# Side-chain preferences of a nanobody modelled against N-acetylglutamate synthase

This site on N-acetylglutamate synthase poses a problem of mixed chemistry. Its loops place phenylalanine rings alongside charged and polar groups, and its strands present both hydrophobic side chains and backbone groups able to form hydrogen bonds. A binder has to cover the nonpolar surface without leaving polar atoms buried and unpaired.

Target sequence: MKKNDSTFFNYDNRVFVSSKNTSNGEVDGRTHFVYHQEDAVVWAEYEGGEIVRGSLLGTADEKGNLHFCYHHINTSGTVRAGECKSTPHVLSDGRLQMHESWHWLNGDCSSGTSIIEEAEG

Starting nanobody: QLQLVESGGGLVQAGGSMRLSCAASGFSDENLVGWHRQAPGKQRELVAKIVRGTTNYDDSVKGRFTISRDNTKNTVYLQMNSLKVEDTAVYYCAALLQPPDDNDLYWGQGTQVTVSS

Folding the sequences together gives this model.
Amino acid sequence: MKKNDSTFFNYDNRVFVSSKNTSNGEVDGRTHFVYHQEDAVVWAEYEGGEIVRGSLLGTADEKGNLHFCYHHINTSGTVRAGECKSTPHVLSDGRLQMHESWHWLNGDCSSGTSIIEEAEG
Amino acid sequence: QLQLVESGGGLVQAGGSMRLSCAASGFSDENLVGWHRQAPGKQRELVAKIVRGTTNYDDSVKGRFTISRDNTKNTVYLQMNSLKVEDTAVYYCAALLQPPDDNDLYWGQGTQVTVSS
């Protein structure tokens, strides 16, 4: 198992909310993410809005960049799956904002972008 | 291309103080700059970081160490007070450029800090 080599970032027990997504995405401002990390392995559970239940699994590099696959069941009962590259930005108050470039692996296989931001509090 | 040069390390008695410096050709408030340390036989660990005036510290040094930035000198400092033998390590300066278009990580060569009892 890879060691946690992230120079500046640890994602364990951090909670994010969606702040922006392209119209072809299903995550929105009602969606919450609970991140976890062990060494270089990062995973999360997410739900809310159009998301009944979702999870993601991937890796962090030493710069804190994430590469993961995600899948969820939406409120229409459809299983959706995708791949994402996610880059950390530190906000002026010290919270993380993740800038994400994602691609659906099923359905129309379109691409999009999103921003998730660490929840206050 | 960005070079980081640490200085200020050396031998100090427990309870003493020391200031480390990390000089570069150019820092900006957008750069995430941190001090890491590596004790013999242990993994390198983040000690403190600073970006846009916001600072964060490892719990083991909180209240004893202070990271600060002087943009006029392109230098980031680590003020270390109430030093303990357990603080003995090679201290490294690291910088991660932001925003994402230049997501490069730079390391200094390190400076030894030895705390004697």
């Amino acid at each position: 198992m890879k060691k946690n080599d992230s120079t500046f970032f640890n994602y364990d027990n951090r909670v994010f909310v969606s702040s922006k997504n392209t119209s072809n995405g299903e995550v929105d401002g009602r969606t919450h993410f609970v991140y976890h990390q062990e060494d270089a392995v990062v995973w999360a559970e997410y739900e809310g809005g159009e998301i009944v239940r979702g999870s993601l699994l991937g890796t962090a590099d030493e710069k804190g960049n994430l590469h993961f696959c995600y899948h969820h069941i939406n409120t229409s009962g459809t299983v959706r799956a995708g791949e994402c590259k996610s880059t950390p930005h530190v906000l002026s108050d010290g919270r993380l904002q993740m800038h994400e470039s994602w691609h659906w692996l099923n359905g129309d296989c379109s691409s999009g972008t999103s921003i998730i931001e660490e929840a206050e509090g | 291309q960005l070079q980081l040069v640490e200085s200020g390390g050396g031998l100090v008695q427990a309870g003493g103080s020391m200031r480390l410096s990390c000089a570069a050709s150019g820092f900006s408030d957008e750069n995430l700059v941190g001090w890491h340390r590596q004790a013999p036989g242990k993994q390198r660990e983040l000690v403190a970081k600073i970006v846009r005036g916001t600072t964060n510290y490892d719990d083991s040094v909180k209240g004893r160490f202070t990271i600060s930035r002087d943009n006029t000198k392109n230098t980031v400092y680590l003020q270390m007070n109430s030093l303990k033998v357990e603080d003995t390590a090679v201290y490294y300066c690291a910088a991660l450029l932001q925003p994402p278009d230049d997501n490069d990580l730079y390391w200094g060569q390190g400076t030894q800090v030895t705390v004697s009892s």

Numbering is sequential along each chain and follows no antibody scheme. Residues belong to the nanobody unless marked as the target's. All structures and outcomes come from computational prediction, and none is measured in an assay.

In the starting model, L32, H36, L46, K49, A94 and L96 surround target F8. CDR2 meets target V90, while CDR3 reaches target K63 and its neighbours. Each variant is built from, and compared with, the best design so far, called the parent.

## 1. L105Y

L105Y is expected to reduce affinity sharply. In the parent, this CDR3 leucine rests against target T7, E62 and K63, whereas the tyrosine variant cannot be placed reliably. The larger, rigid ring may fit poorly between these target loops.

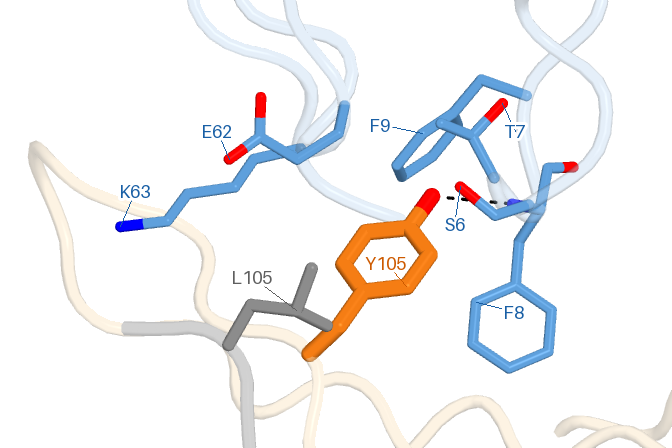
L105Y near target T7, F8, E62 and K63, with the old side chain in gray, the new one in orange and target residues in blue. Dashes in these pictures mark polar contacts in a single prediction; the text follows the consensus of the predictions, so the two can differ.

## 2. R52V

Predicted affinity is essentially unchanged by R52V, so the parent stays. The CDR2 arginine donates a hydrogen bond to the backbone of target V90, while valine only grazes target S92. That bond apparently contributes little on balance, perhaps because water competes for it.

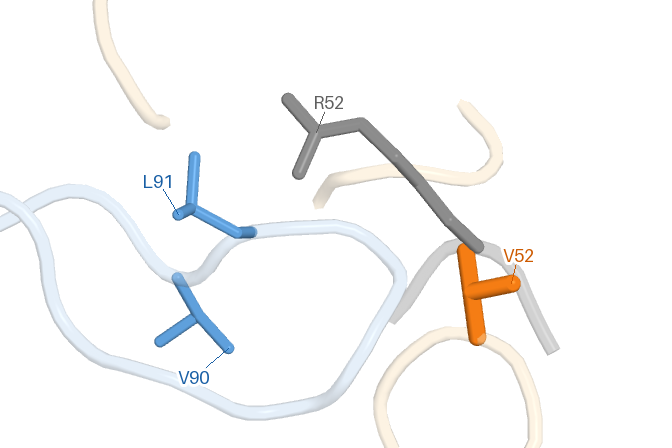
R52V beside target V90 and L91.

## 3. R52F+T54Q+L105E

R52F+T54Q+L105E is expected to reduce affinity greatly. In the parent, R52 bonds to target V90, T54 brushes target S92 and G94, and L105 lies against target T7, E62 and K63. The variant has no dependable modelled position. Glutamate near target E62 could be repelled, although the mutations cannot be separated here.

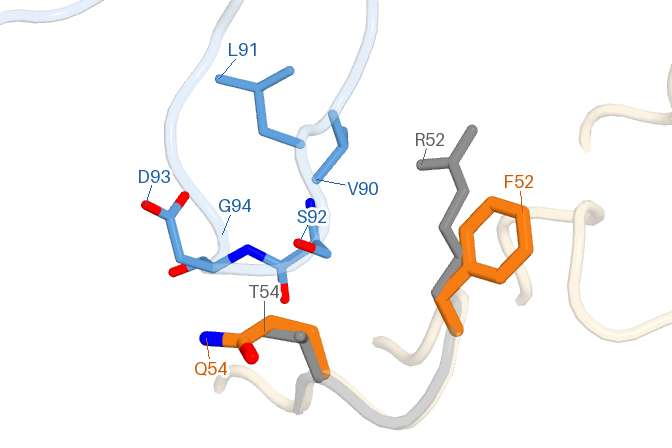
R52F and T54Q, overlaid on the parent's pose, with target V90 through G94.

## 4. L105K

A large reduction in affinity is expected from L105K. No reliable complex emerges to show what replaces leucine's packing. Lysine keeps an aliphatic stem but is unbranched and would bring positive charge near target K63, so both shape and charge may count against it.

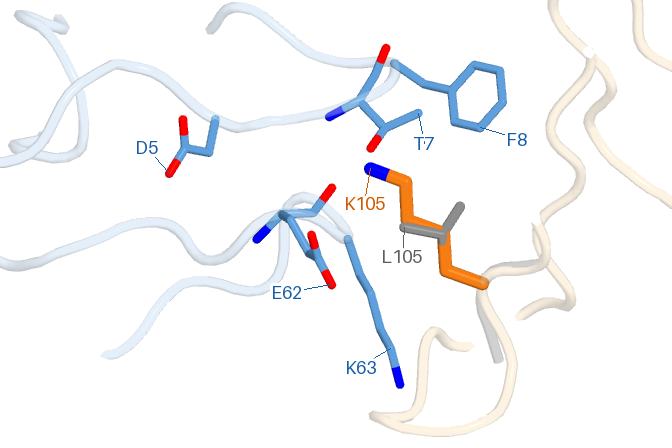
L105K, overlaid on the parent's pose, among target D5, T7, F8, E62 and K63.

## 5. R52F+L96D+N103Y

Together, R52F+L96D+N103Y are expected to reduce affinity severely. The parent's L96 contacts target F8, F9 and K63, and N103 hydrogen-bonds to target K63 and N65. The variant's placement is uncertain. Burying aspartate against aromatic rings is a plausible cost, but the bulky replacements at 52 and 103 may contribute.

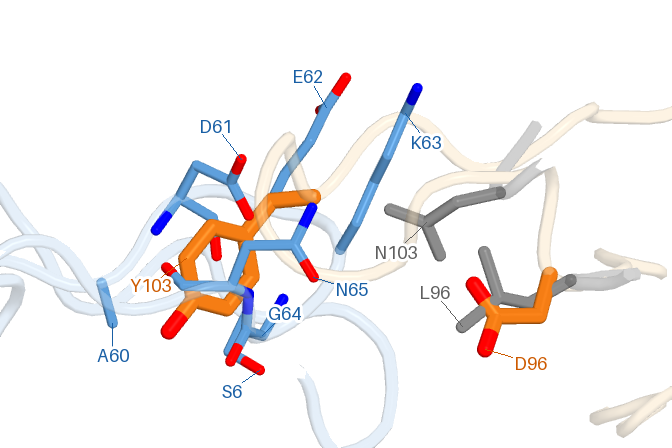
N103Y and L96D, overlaid on the parent's pose, with target S6 and A60 through N65.

## 6. L32I+L96S

L32I+L96S is expected to reduce affinity by a wide margin. Both leucines, in CDR1 and CDR3 respectively, cover target F8 and F9 in the parent, and the variant yields no trustworthy arrangement. Serine removes nonpolar surface and isoleucine moves a branch toward the backbone, either of which could loosen this packing.

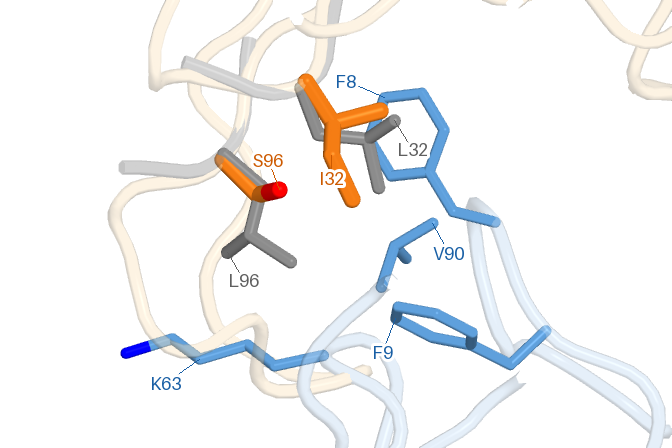
L96S and L32I, overlaid on the parent's pose, near target F8, F9, K63 and V90.

## 7. P100N+N103Q

Lower affinity is expected with P100N+N103Q. Q103 keeps the backbone hydrogen bond to target K63 and gains a bond to the backbone of target P88, but loses N103's bond to target N65 and its packing against target K63. P100 has no consistent contact, and N100 only skims target H89. The cost could lie in the exchanged contacts or in a more flexible loop.

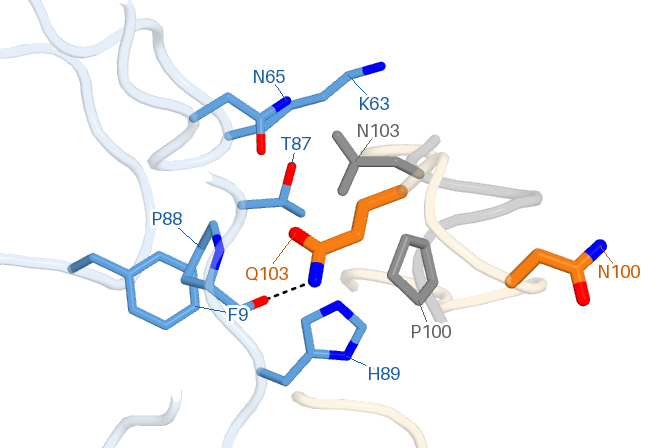
N103Q and P100N with target K63, N65, P88 and H89.

## 8. V33Y+K49L

V33Y+K49L is expected to reduce affinity. In the parent, V33 makes marginal contact with target F8, while K49 lies against that residue and hydrogen-bonds to its backbone. Leucine's side chain cannot make this bond, and tyrosine may crowd its neighbours. The variant is not placed well enough to distinguish these explanations.

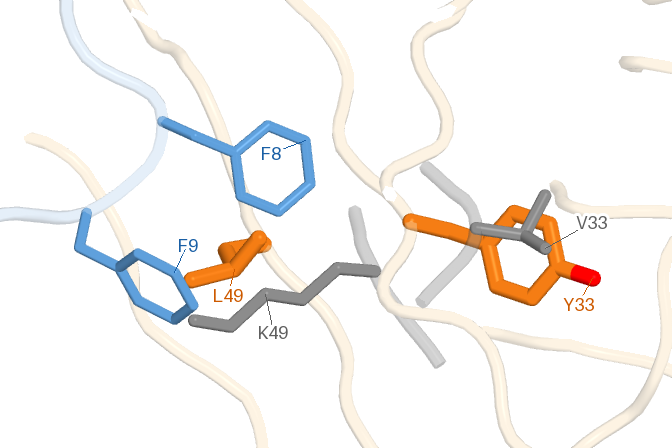
K49L and V33Y beside target F8 and F9.

## 9. V33Y+T54H+L105T

The combination V33Y+T54H+L105T is expected to reduce affinity. V33 and T54 are peripheral in the parent, whereas L105 is packed against the target. The smaller, more polar threonine may fill that space less well, but the new contacts are uncertain and no mutation is isolated.

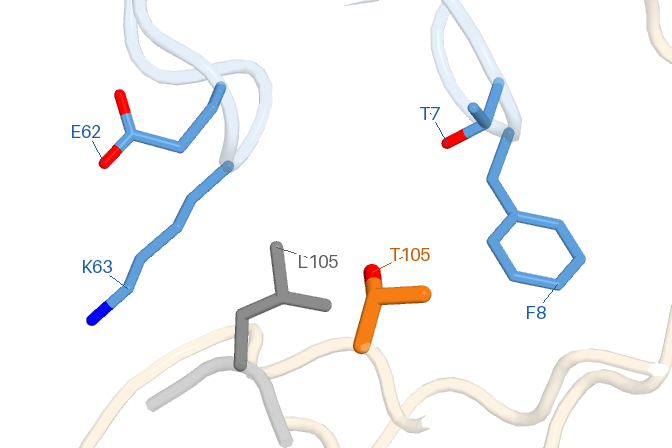
L105T among target T7, F8, E62 and K63.

## 10. L32D+L105I

Affinity is expected to fall steeply with L32D+L105I. The variant lacks a credible docked position. Aspartate would put a charge where L32 covers target F8 and F9, which could be enough to explain the loss. Whether isoleucine alone is tolerated at 105 remains open.

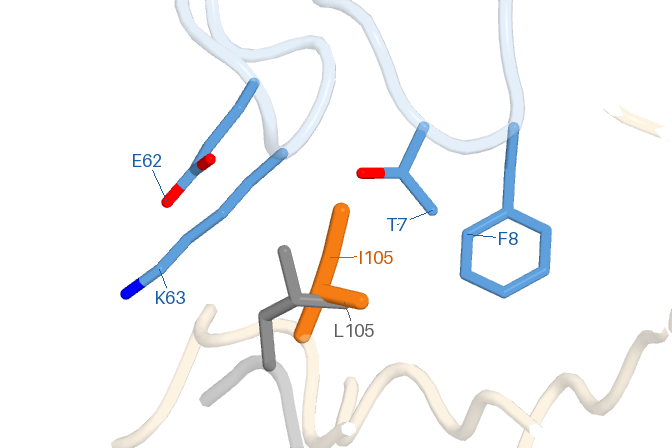
L105I, overlaid on the parent's pose, with target T7, F8, E62 and K63.

## 11. P100I

P100I is expected to reduce affinity. Contacts do not explain this, since proline has no persistent target partner and the variant cannot be positioned with confidence. Proline restricts backbone rotation and may hold CDR3 in a shape that suits the site.

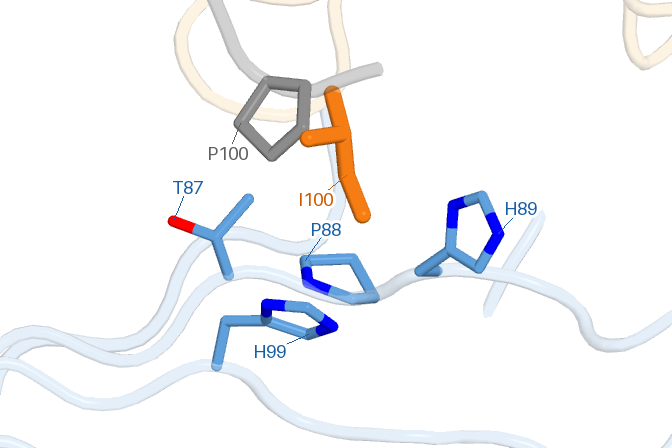
P100I with target T87, P88, H89 and H99.

## 12. R52Y

R52Y is expected to enhance affinity, and this variant becomes the parent. Tyrosine gives up arginine's hydrogen bond to target V90 and settles against target L91 and S92. Valine loses the same bond with no net effect, which suggests that the gain comes from the broader packing surface of the ring. Phenylalanine appears here only alongside other mutations, so the role of the hydroxyl is unresolved.

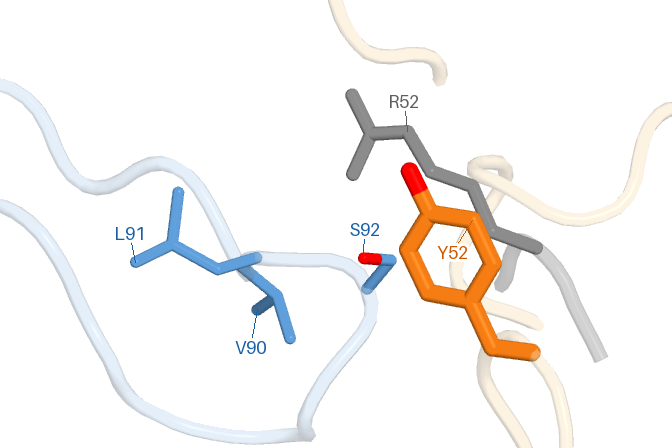
R52Y beside target V90, L91 and S92.

## 13. L105H

L105H is expected to reduce affinity strongly. Leucine's packing against target T7, E62 and K63 gives way to an ill-defined complex. Histidine, tyrosine and lysine each carry a large predicted cost on their own, suggesting that this space suits a compact, nonpolar side chain.

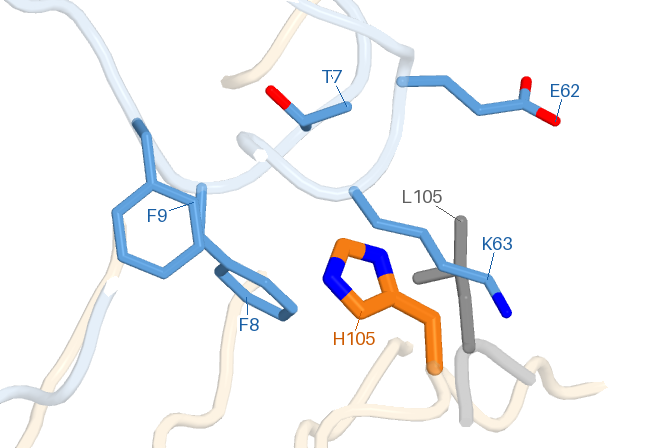
L105H among target T7, F8, F9, E62 and K63.

## 14. E30D+P99L+D102E

Enhanced affinity is expected from E30D+P99L+D102E, which is carried forward as the parent. None of the new side chains contacts the target consistently, and of the old ones only P99 brushes it, at target H89. Elsewhere, N103 gains a hydrogen bond to the backbone of target P88, while D104 loses its salt bridge to target K63. This suggests a shift in CDR3, but the contacts do not clearly explain the gain or assign it to one mutation.

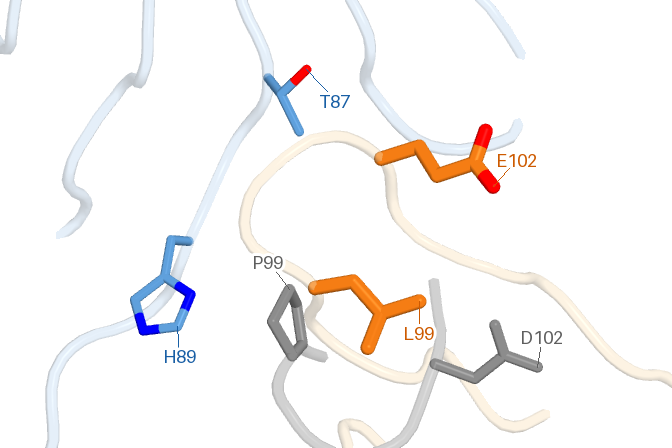
P99L and D102E near target T87 and H89.

## 15. L96Y+D104S

L96Y+D104S is expected to reduce affinity sharply. Y96 retains leucine's contacts with target F8, F9 and K63, reaches target V90 and hydrogen-bonds to the backbone of target P88. Position 104 only grazes target K63, before and after.

However, H36 loses its hydrogen bond to target T7, W107 loses its packing there, and K49 approaches the like-charged target R14. The larger ring may displace the nanobody, trading framework contacts for local ones, although removing the charge at 104 could also matter.

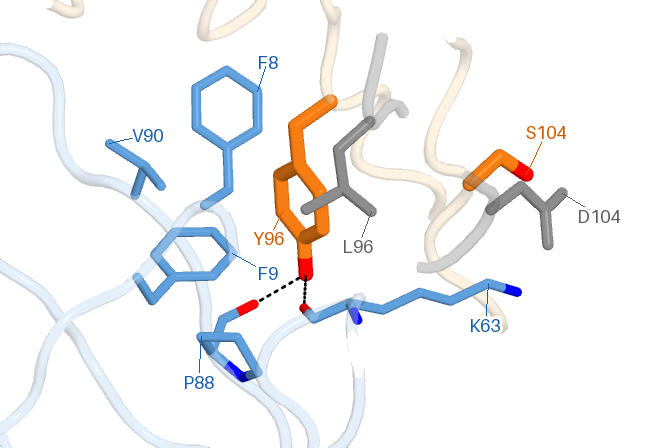
L96Y and D104S with target F8, F9, K63, P88 and V90.

## 16. P100N

On its own, P100N is expected to reduce affinity. Asparagine makes a glancing contact with target H99, where proline has no regular partner. Both polar and hydrophobic replacements are thus disfavored, consistent with proline acting through loop conformation.

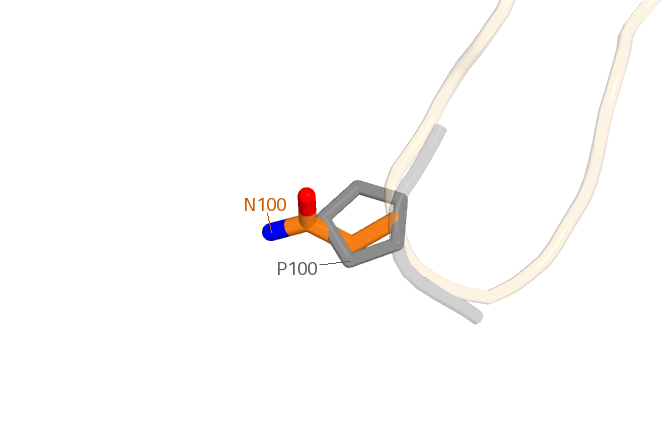
P100N, with no target residue close enough to be drawn.

## 17. T54L+E102D

T54L+E102D is expected to enhance affinity and becomes the parent. Neither old residue holds a steady contact. L54 now lightly touches target S92, D93 and G94, while D102 forms a salt bridge with target K63 and a hydrogen bond with target N65.

The starting design also has D102 but lacks these bonds, so they probably depend on the surrounding changes, possibly P99L. They offer a likely explanation for the gain, though a contribution from T54L cannot be excluded.

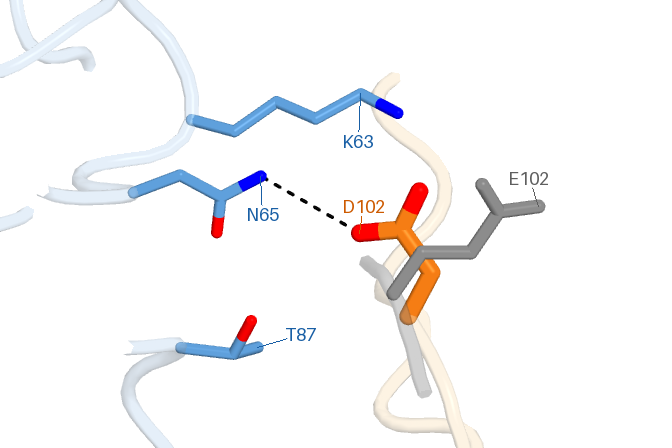
E102D beside target K63, N65 and T87.

## 18. Y52Q+L99S+D104Y

A large reduction in affinity is expected with Y52Q+L99S+D104Y, and the parent is retained. Q52 replaces tyrosine's packing with faint contacts to target V90, L91 and S92. S99 lacks the backbone hydrogen bond that L99 makes to target H89 in this parent, and position 104 stays marginal to target K63.

Elsewhere, H36 loses its hold on target T7 and L32 leaves target V90. New packing of L54 against target D93 and L105 against target F8 apparently fails to compensate, and no single mutation can be blamed.

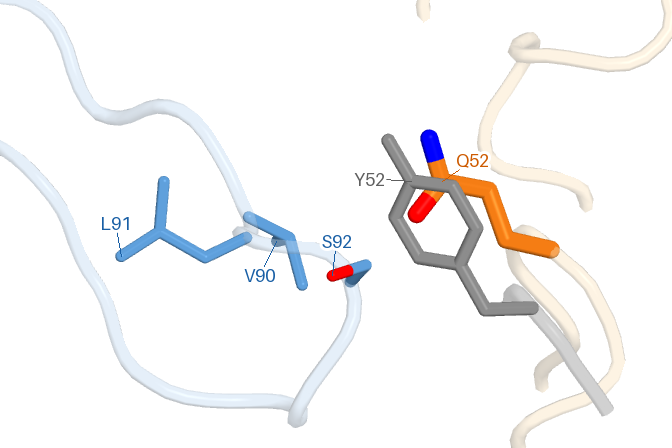
Y52Q beside target V90, L91 and S92.

## The resulting design and the target's preferences

Variant 17 is the best overall, with predicted affinity far above that of the start. Its net mutations are E30D+R52Y+T54L+P99L, since position 102 returns to aspartate.

Final nanobody: QLQLVESGGGLVQAGGSMRLSCAASGFSDDNLVGWHRQAPGKQRELVAKIVYGLTNYDDSVKGRFTISRDNTKNTVYLQMNSLKVEDTAVYYCAALLQLPDDNDLYWGQGTQVTVSS

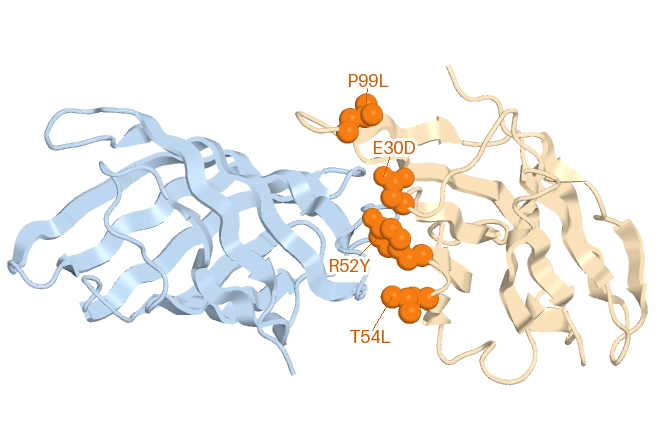
The final complex, with the target in pale blue, the nanobody in pale orange and side chains that differ from the start as orange spheres.

The predictions favor aliphatic packing around target F8 and F9, supplied by L32 and L96 with help from A94, and leucine at 105 against target T7, E62 and K63. H36 and K49 hydrogen-bond to the backbone of target T7 and F8 respectively, and W107 rests against target T7. Among these positions, only 105 is tested by single mutations.

Along target P88 to S92, the models favor tyrosine at 52 for packing, accompanied by backbone-mediated hydrogen bonds involving Q98, L99 and N103. Target K63 and N65 are well matched by a short acidic side chain at 102, in a loop that keeps proline at 100.

The predictions disfavor aromatic or charged residues at 105 and replacement of P100. With less certainty, they also disfavor polar residues at 32 and 96, removal of K49, and added bulk that gains local contacts while pulling the framework away from target T7.